Designing a minibinder for a Rufibacter phage ABA sandwich domain-containing protein

The starting design is a three-helix minibinder of 65 residues that lays its first helix across the strands and loops of its target, a phage ABA sandwich domain-containing protein from Rufibacter. All structures and outcomes here are computed predictions, not assay measurements.

Target sequence: MMAFEFFLGGYGRSNFWVRLQDGYLHCAEGMGPYVEQEKTVSITDRPVWQNLVVFLENCRWKKKYVEMICDGTQWELNWQTPQQKLKSYGSNHYPADFDQFLILLNACLLEAGFTINQ

Starting binder: SLLEEFLDLKRIFGKALVRQAPREEIKKITEKILSVLEKMRKAGIITEKEEKAEKEKLEALAFYS

Backbone model:
Amino acid sequence: MMAFEFFLGGYGRSNFWVRLQDGYLHCAEGMGPYVEQEKTVSITDRPVWQNLVVFLENCRWKKKYVEMICDGTQWELNWQTPQQKLKSYGSNHYPADFDQFLILLNACLLEAGFTINQ
Amino acid sequence: SLLEEFLDLKRIFGKALVRQAPREEIKKITEKILSVLEKMRKAGIITEKEEKAEKEKLEALAFYS
């Protein structure tokens, strides 16, 4: 069973939530208490999804990346397969290849016109 | 640390909002954040002005949940 979930958000900015369910990525973007857009894209037989999976399979992120700043952005990644479990989160601090992760994830979401901004 | 706890709770709060979590869950997270903010002010980590500003932001975000 493959599980994927990603959150990125913070006060005064858009909050993003993406989760894998039943062969689809379910995406939500909200501001404050309001969800402003929700989209769904298939991952079945998609090369863009396989590119992200390869990245995740080689991903060596630490559990925590925290800069002690009250303002800013928080994020969380959960990835699990029978062979691998990755749980990583942060606040205002990021692994060196975080931008590459977002590029690959946004490629999966492009078809729905959905983009996660850092 | 208190600051780390605050940042963890902000992450949990933002995720709960975009997940459209039940109002009761949002309220419980909000109460925890307010408690940590007070402890941070009393410990000198943030000023009274900073605590007030954070409380106002938090309460505005929670009222619409």

Along that helix, binder Leu3, Glu4 and Leu7 gather around target Met68, and binder Lys10 hydrogen-bonds to the backbone of target Cys70. Binder Arg11 and Lys15 pair with target glutamates, while binder Val18 nestles against target Phe7, Asn15, Trp17, Ala28 and Glu29. Every edit is made to the binder's working design, the best so far.

Round 1. Problem: Would arginine 19 to tryptophan, glutamine 20 to valine and tyrosine 64 to phenylalanine compromise the binder's hold? Solution: Yes, likely severely. The original residues meet target Trp17, Val35 and Pro33, respectively. The variant cannot be placed reliably on the target, so no single edit can be blamed. The starting design stays.

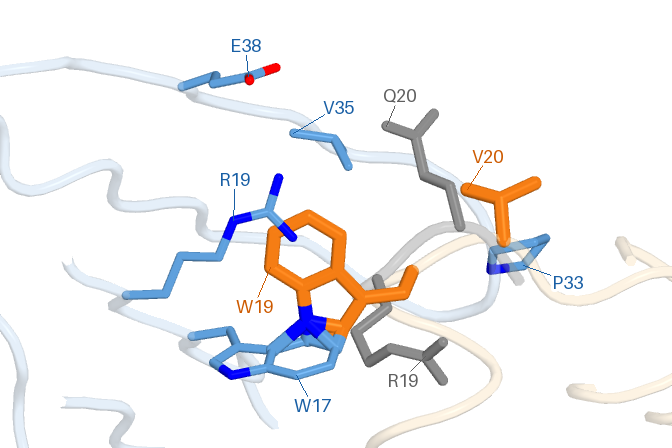
Arginine 19 to tryptophan and glutamine 20 to valine, old side chains gray and new orange, with target Trp17, Val35 and Glu38 in blue. Each close-up shows one of several predicted models, with close polar atoms joined by dashes; the text counts only contacts that most of the models share.

Round 2. Problem: What happens to binding with leucine 3 to glutamate and glutamate 4 to glutamine? Solution: It likely goes down, and both edits are dropped. The old side chains rest on target Met68, whereas the new ones only graze it. That greasy methionine probably benefits from closer cover.

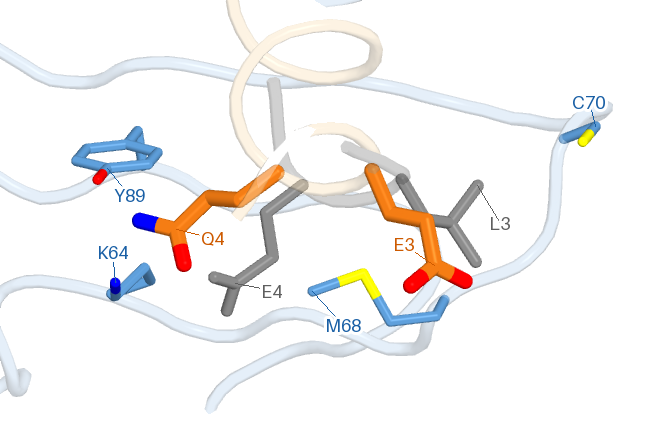
Leucine 3 to glutamate and glutamate 4 to glutamine, with target Lys64 and Met68.

Round 3. Problem: How do glutamate 4 to glutamine and valine 18 to leucine affect complex formation? Solution: It is predicted to be strongly disfavoured, so neither is kept. Binder Gln4 still covers target Met68, but binder Leu18 trades target Phe7 and Glu29 for Phe16. The larger leucine may fit this site poorly, though it is not tested alone.

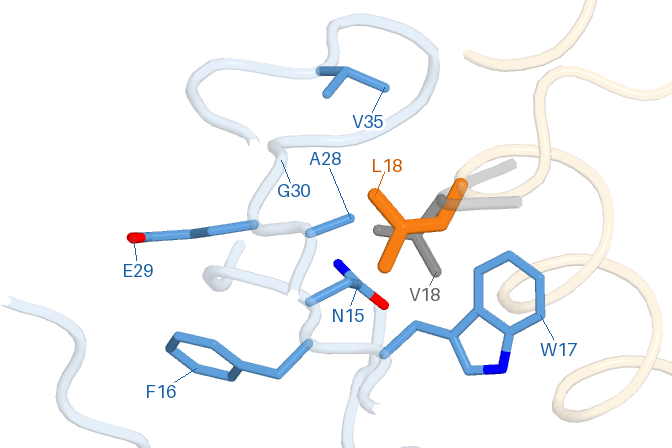
Valine 18 to leucine, with target Asn15, Phe16, Trp17 and Ala28.

Round 4. Problem: Would phenylalanine 63 to methionine compromise the hold? Solution: Unlikely; the hold probably stays about the same. Neither side chain at this third-helix position makes lasting contact with the target, which may explain the indifference. The working design is unchanged.

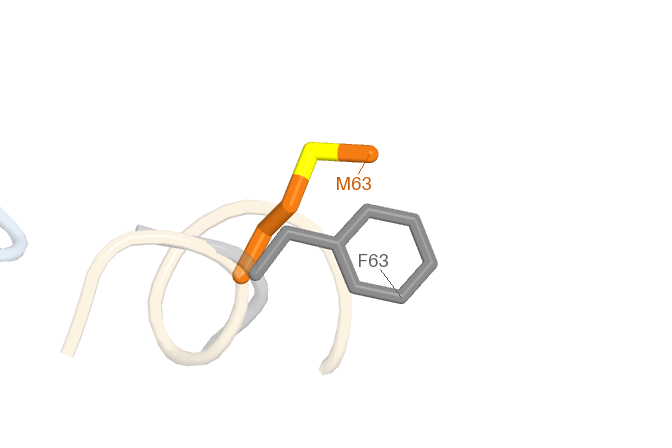
Phenylalanine 63 to methionine, with no target residue near enough to draw.

Round 5. Problem: What happens to binding with arginine 11 to lysine and methionine 40 to leucine? Solution: It likely falls sharply, and both are discarded. Binder Lys11 keeps the salt bridge to target Glu76 but loses target Tyr89, whose ring may prefer arginine's broad, flat tip. Binder position 40, in the second helix, lies off the interface but could affect the fold.

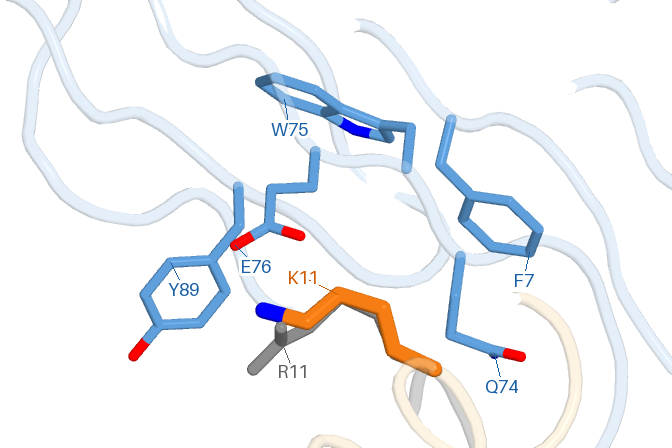
Arginine 11 to lysine, with target Phe7, Gln74, Glu76 and Tyr89.

Round 6. Problem: How do leucine 17 to proline and glutamate 54 to tyrosine affect complex formation? Solution: It is predicted to be heavily disfavoured, and neither carries forward. Binder Tyr54 replaces a like-charge encounter with target Asp71 with a hydrogen bond. However, binder position 17 leaves target Gly32, binder Lys15 loses its bridge to target Glu5, and binder Val18 loses target Phe7 and Asn15. Proline, lacking a backbone amide hydrogen, plausibly distorts the first helix.

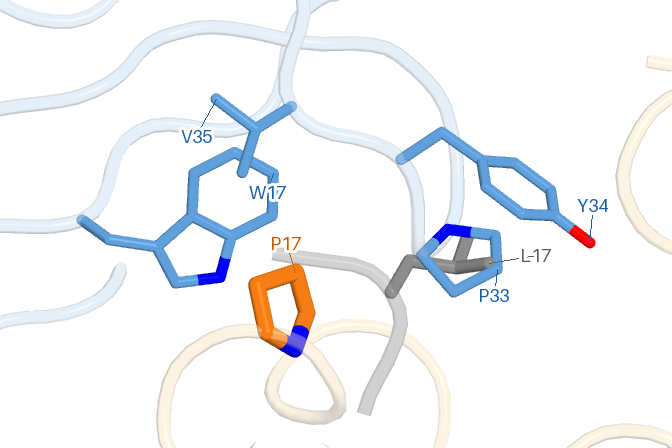
Leucine 17 to proline, the old binder overlaid on the new pose, with target Trp17, Pro33 and Val35.

Round 7. Problem: Would lysine 15 to tyrosine, arginine 19 to isoleucine and leucine 58 to valine compromise the hold? Solution: Unlikely; it probably changes little, so the working design stays. Binder Tyr15 exchanges salt bridges to target Glu5 and Glu76 for a hydrogen bond to Glu5 and contact with target Trp17. Binder Ile19 stays against that tryptophan, and binder Val58 settles onto target Tyr11. Gains and losses may cancel.

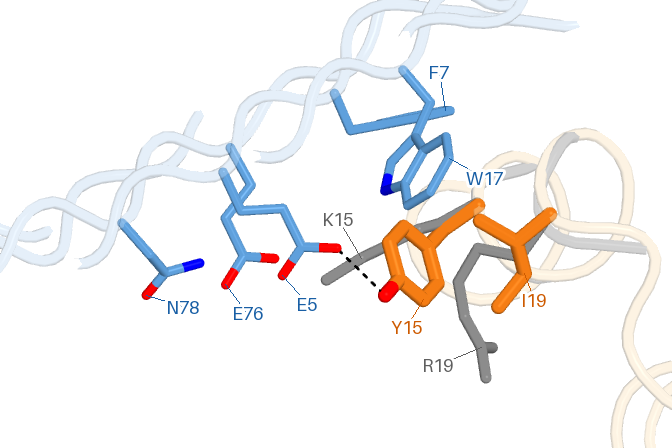
Lysine 15 to tyrosine and arginine 19 to isoleucine, with target Glu5, Phe7 and Trp17.

Round 8. Problem: What happens to binding with arginine 11 to glutamine, phenylalanine 13 to arginine and glutamate 54 to aspartate? Solution: It likely drops steeply, and the set is rejected. No dependable bound arrangement emerges. Glutamine cannot form a salt bridge with target Glu76, and the ring that leans on target Tyr11 is gone; either loss could contribute.

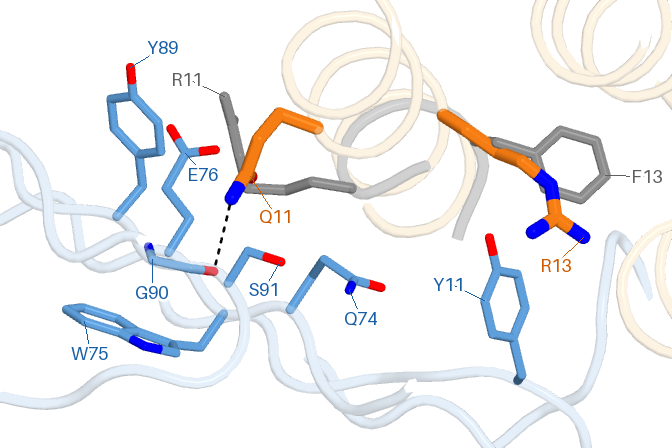
Arginine 11 to glutamine and phenylalanine 13 to arginine, with target Tyr11, Glu76 and Tyr89.

Round 9. Problem: How do leucine 7 to serine, arginine 11 to tyrosine and serine 65 to methionine affect complex formation? Solution: It is predicted to be greatly disfavoured, and none is retained. Beforehand, binder Leu7 touches target Met68 and Ser91, and the binder's terminal Ser65 skims target Pro33; afterwards, its placement is uncertain. Losing binder Arg11 is again a suspect, though never in isolation.

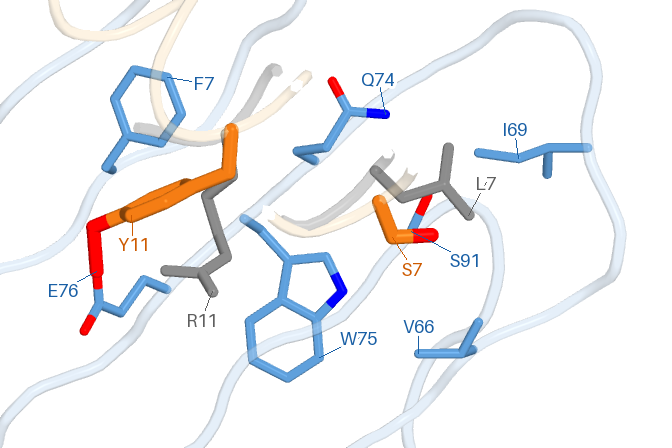
Leucine 7 to serine and arginine 11 to tyrosine, with target Phe7, Glu76 and Ser91.

Round 10. Problem: Would lysine 15 to tyrosine alone compromise the hold? Solution: Yes, likely so, and lysine stays. The tyrosine hydrogen-bonds to target Glu5 and lies against target Phe7 and Trp17, apparently too little here to repay the lost salt bridges. This suggests that the companion edits in round 7 offset a cost.

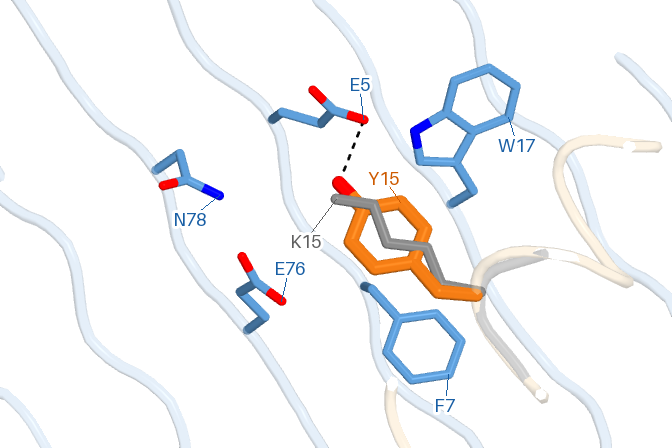
Lysine 15 to tyrosine, with target Glu5, Phe7, Trp17 and Glu76.

Round 11. Problem: What happens to binding with phenylalanine 6 to tyrosine, arginine 19 to isoleucine and leucine 58 to valine? Solution: It likely goes up, and all three enter the working design. Binder position 6, now bearing a hydroxyl, swaps contact with target Cys70 for a hydrogen bond to target Tyr11, which binder Val58 only brushes. Binder Ile19 keeps target Trp17, and binder Lys15 now reaches it too. Better cover of that ring may help, but the credit belongs to the set.

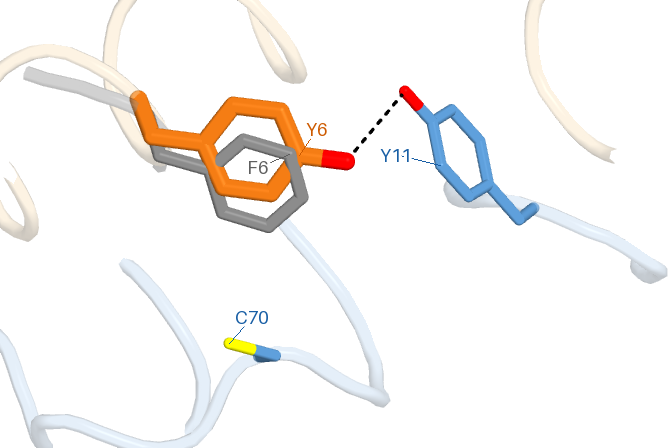
Phenylalanine 6 to tyrosine, with target Tyr11 and Cys70.

Round 12. Problem: How does lysine 10 to leucine affect complex formation? Solution: It is predicted to be disfavoured, so lysine remains. The lysine runs along target Tyr11 and Gln74 and hydrogen-bonds to the backbone of target Cys70. Leucine hardly reaches this site, and binder Phe13 also loses target Tyr11. Length and a polar tip both seem useful.

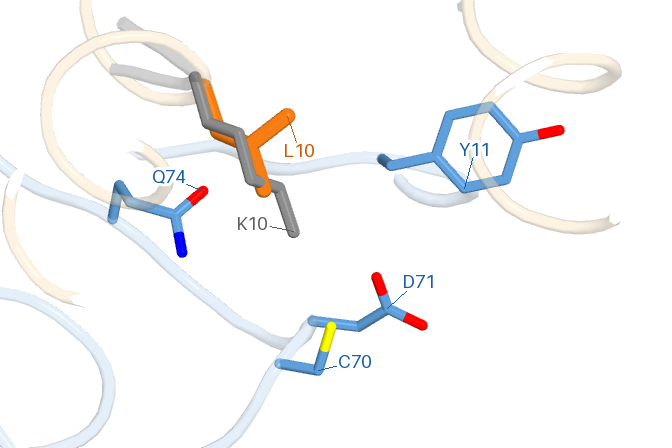
Lysine 10 to leucine, with target Tyr11, Cys70 and Gln74.

Round 13. Problem: Would glutamate 4 to alanine and tyrosine 64 to alanine compromise the hold? Solution: Yes, they probably loosen it, and both are dropped. Binder Ala4 still touches target Met68 but lacks the salt bridge to target Lys64 that glutamate makes in the working design. Binder Ala64 keeps target Pro33 and adds Tyr34, so the missing charge is a plausible, unproven cause.

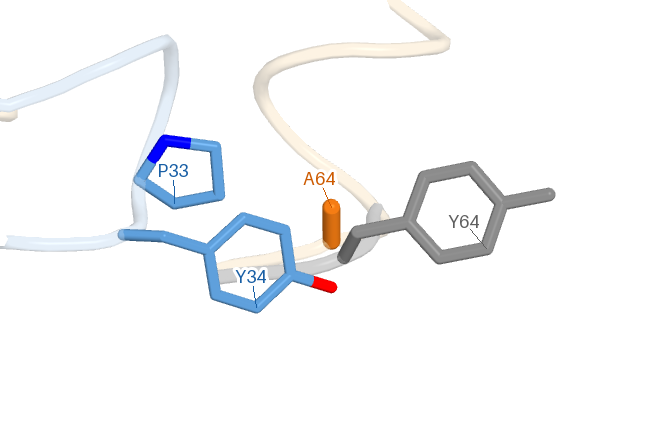
Tyrosine 64 to alanine, with target Pro33 and Tyr34.

Round 14. Problem: What happens to binding with leucine 7 to glutamine, lysine 57 to methionine and valine 58 to lysine? Solution: It likely goes down, and the working design stands. Binder Gln7 gains hydrogen bonds to target Ser91 and the backbone of target Glu67 and Ile69. Yet salt bridges vanish between binder position 57 and target Asp71, and between binder Lys15 and target Glu76, while binder Lys58 finds no stable partner. The new bonds apparently cannot cover these losses.

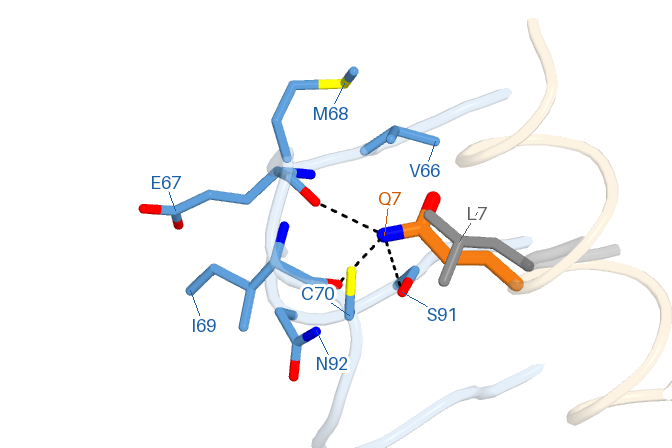
Leucine 7 to glutamine, with target Glu67, Ile69 and Ser91.

Round 15. Problem: How do lysine 10 to methionine and leucine 17 to tryptophan affect complex formation? Solution: It is predicted to be strongly disfavoured, and neither is kept. Binder Trp17 makes fuller contact with target Gly32 and Pro33, but binder Met10 cannot donate a hydrogen bond to target Cys70. Binder Tyr6 loses its bond to target Tyr11, and binder Phe13 leaves that ring. As in round 12, lysine appears to organise this region.

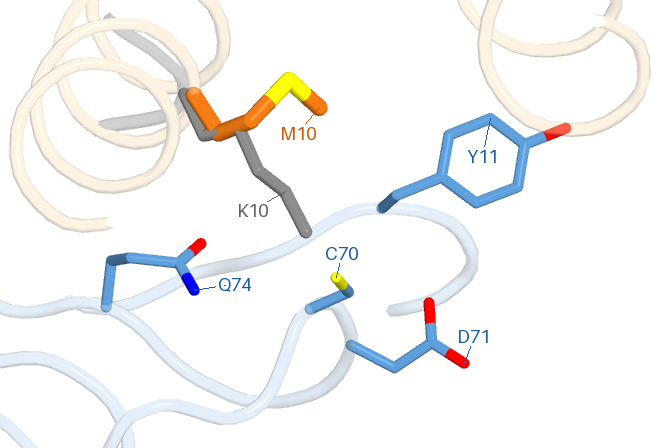
Lysine 10 to methionine, with target Tyr11, Cys70 and Gln74.

Round 16. Problem: Would lysine 15 to tyrosine compromise the working design's hold? Solution: Unlikely; the hold would probably tighten, and the edit is adopted. Tyrosine again replaces the salt bridges with a hydrogen bond to target Glu5 while lying against target Phe7 and Trp17. Binder Gln20 also gains a hydrogen bond to target Glu38. The tyrosine's own contacts hardly explain the reversal from round 10; its value evidently depends on the round 11 edits, perhaps including binder Ile19 one turn away.

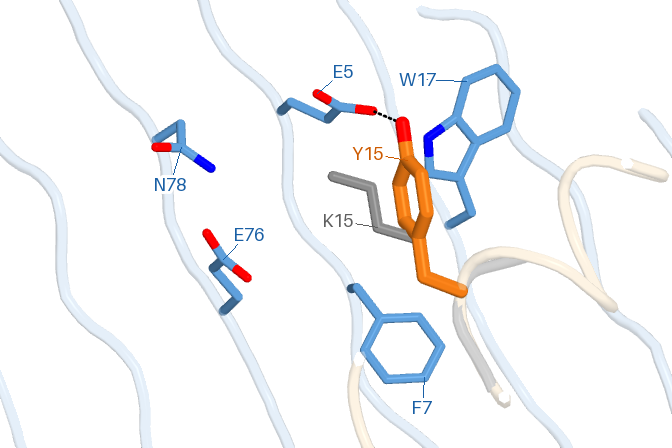
Lysine 15 to tyrosine, with target Glu5, Phe7, Trp17 and Glu76.

Round 17. Problem: What happens to binding with phenylalanine 13 to alanine? Solution: It likely goes down, so phenylalanine stays. Alanine falls short of target Tyr11, and binder Tyr6 loses its hydrogen bond to the same residue. The phenyl ring probably helps brace that target loop.

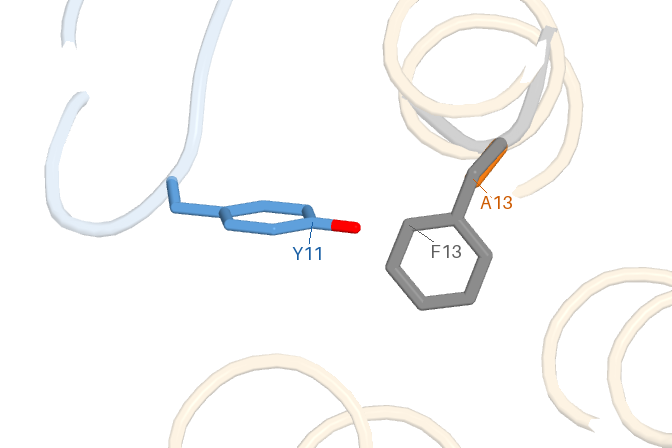
Phenylalanine 13 to alanine, with target Tyr11.

Round 18. Problem: How do glutamate 4 to asparagine and isoleucine 19 to threonine affect complex formation? Solution: It is predicted to be severely disfavoured, and both are rejected. The modelled complex is too uncertain to read. Asparagine lacks the charge that pairs with target Lys64, and threonine offers target Trp17 less nonpolar surface, so both ends of the helix may loosen.

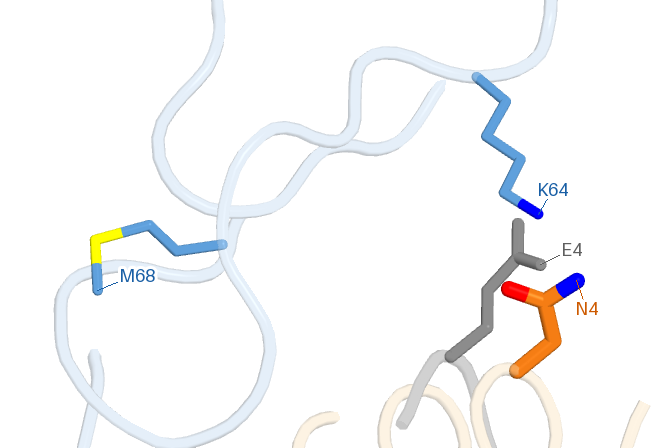
Glutamate 4 to asparagine, with target Lys64 and Met68.

Round 19. Problem: Would leucine 17 to glutamate and glutamate 54 to aspartate compromise the hold? Solution: Unlikely; it would probably tighten, and both join the working design. Binder Glu17 touches target Gly32 as leucine does, binder Asp54 remains near the like charge of target Asp71, and binder Tyr6 loses its hydrogen bond to target Tyr11. These contacts do not explain the gain.

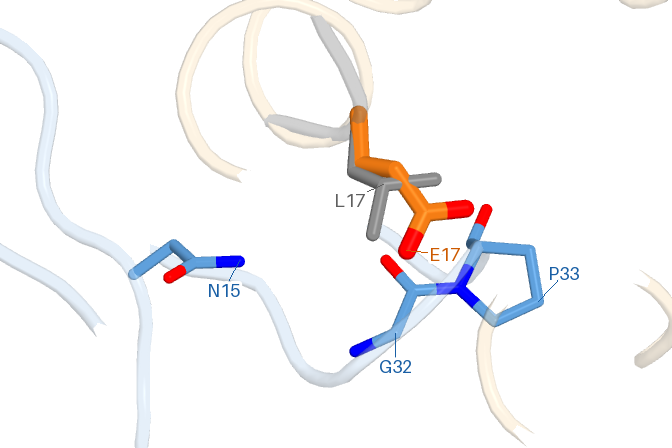
Leucine 17 to glutamate, with target Asn15, Gly32 and Pro33.

The best design overall carries Tyr6, Tyr15, Glu17, Ile19, Asp54 and Val58, and is predicted to bind far better than the start.

Final binder: SLLEEYLDLKRIFGYAEVIQAPREEIKKITEKILSVLEKMRKAGIITEKEEKADKEKVEALAFYS

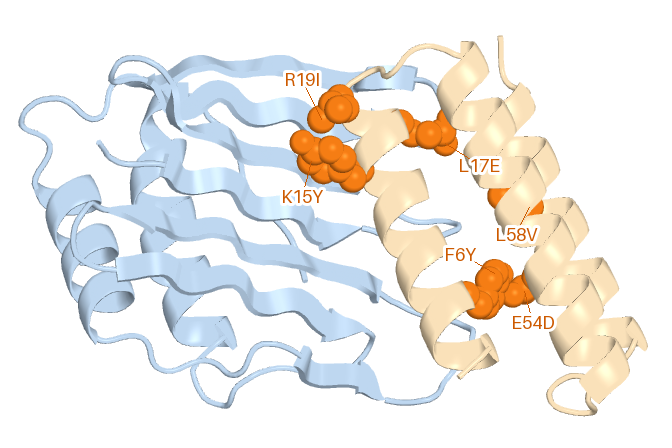
The final complex, target pale blue and binder pale orange, with side chains that differ from the start as orange spheres.

The predictions favour an interface carried by the binder's first helix. Its polar anchors are an acidic Glu4 for target Lys64, a long hydrogen-bond donor, Lys10, for the backbone of target Cys70, and Arg11 for target Glu76 and Tyr89. Its nonpolar anchors are Leu3 and Leu7 near target Met68 and Ser91, the Phe13 ring on target Tyr11, and compact Val18 with Ile19 on target Trp17. Among these, only binder Lys10 and Phe13 are supported by single edits.

Tyrosine is favoured at binder position 15 once Tyr6, Ile19 and Val58 are present. Binder Tyr6 itself looks useful, since it alone separates the variants of rounds 7 and 16. The predictions discourage proline within the first helix, extra bulk at binder position 18, nonpolar replacements for binder Lys10, and combinations that remove binder Glu4 or Arg11.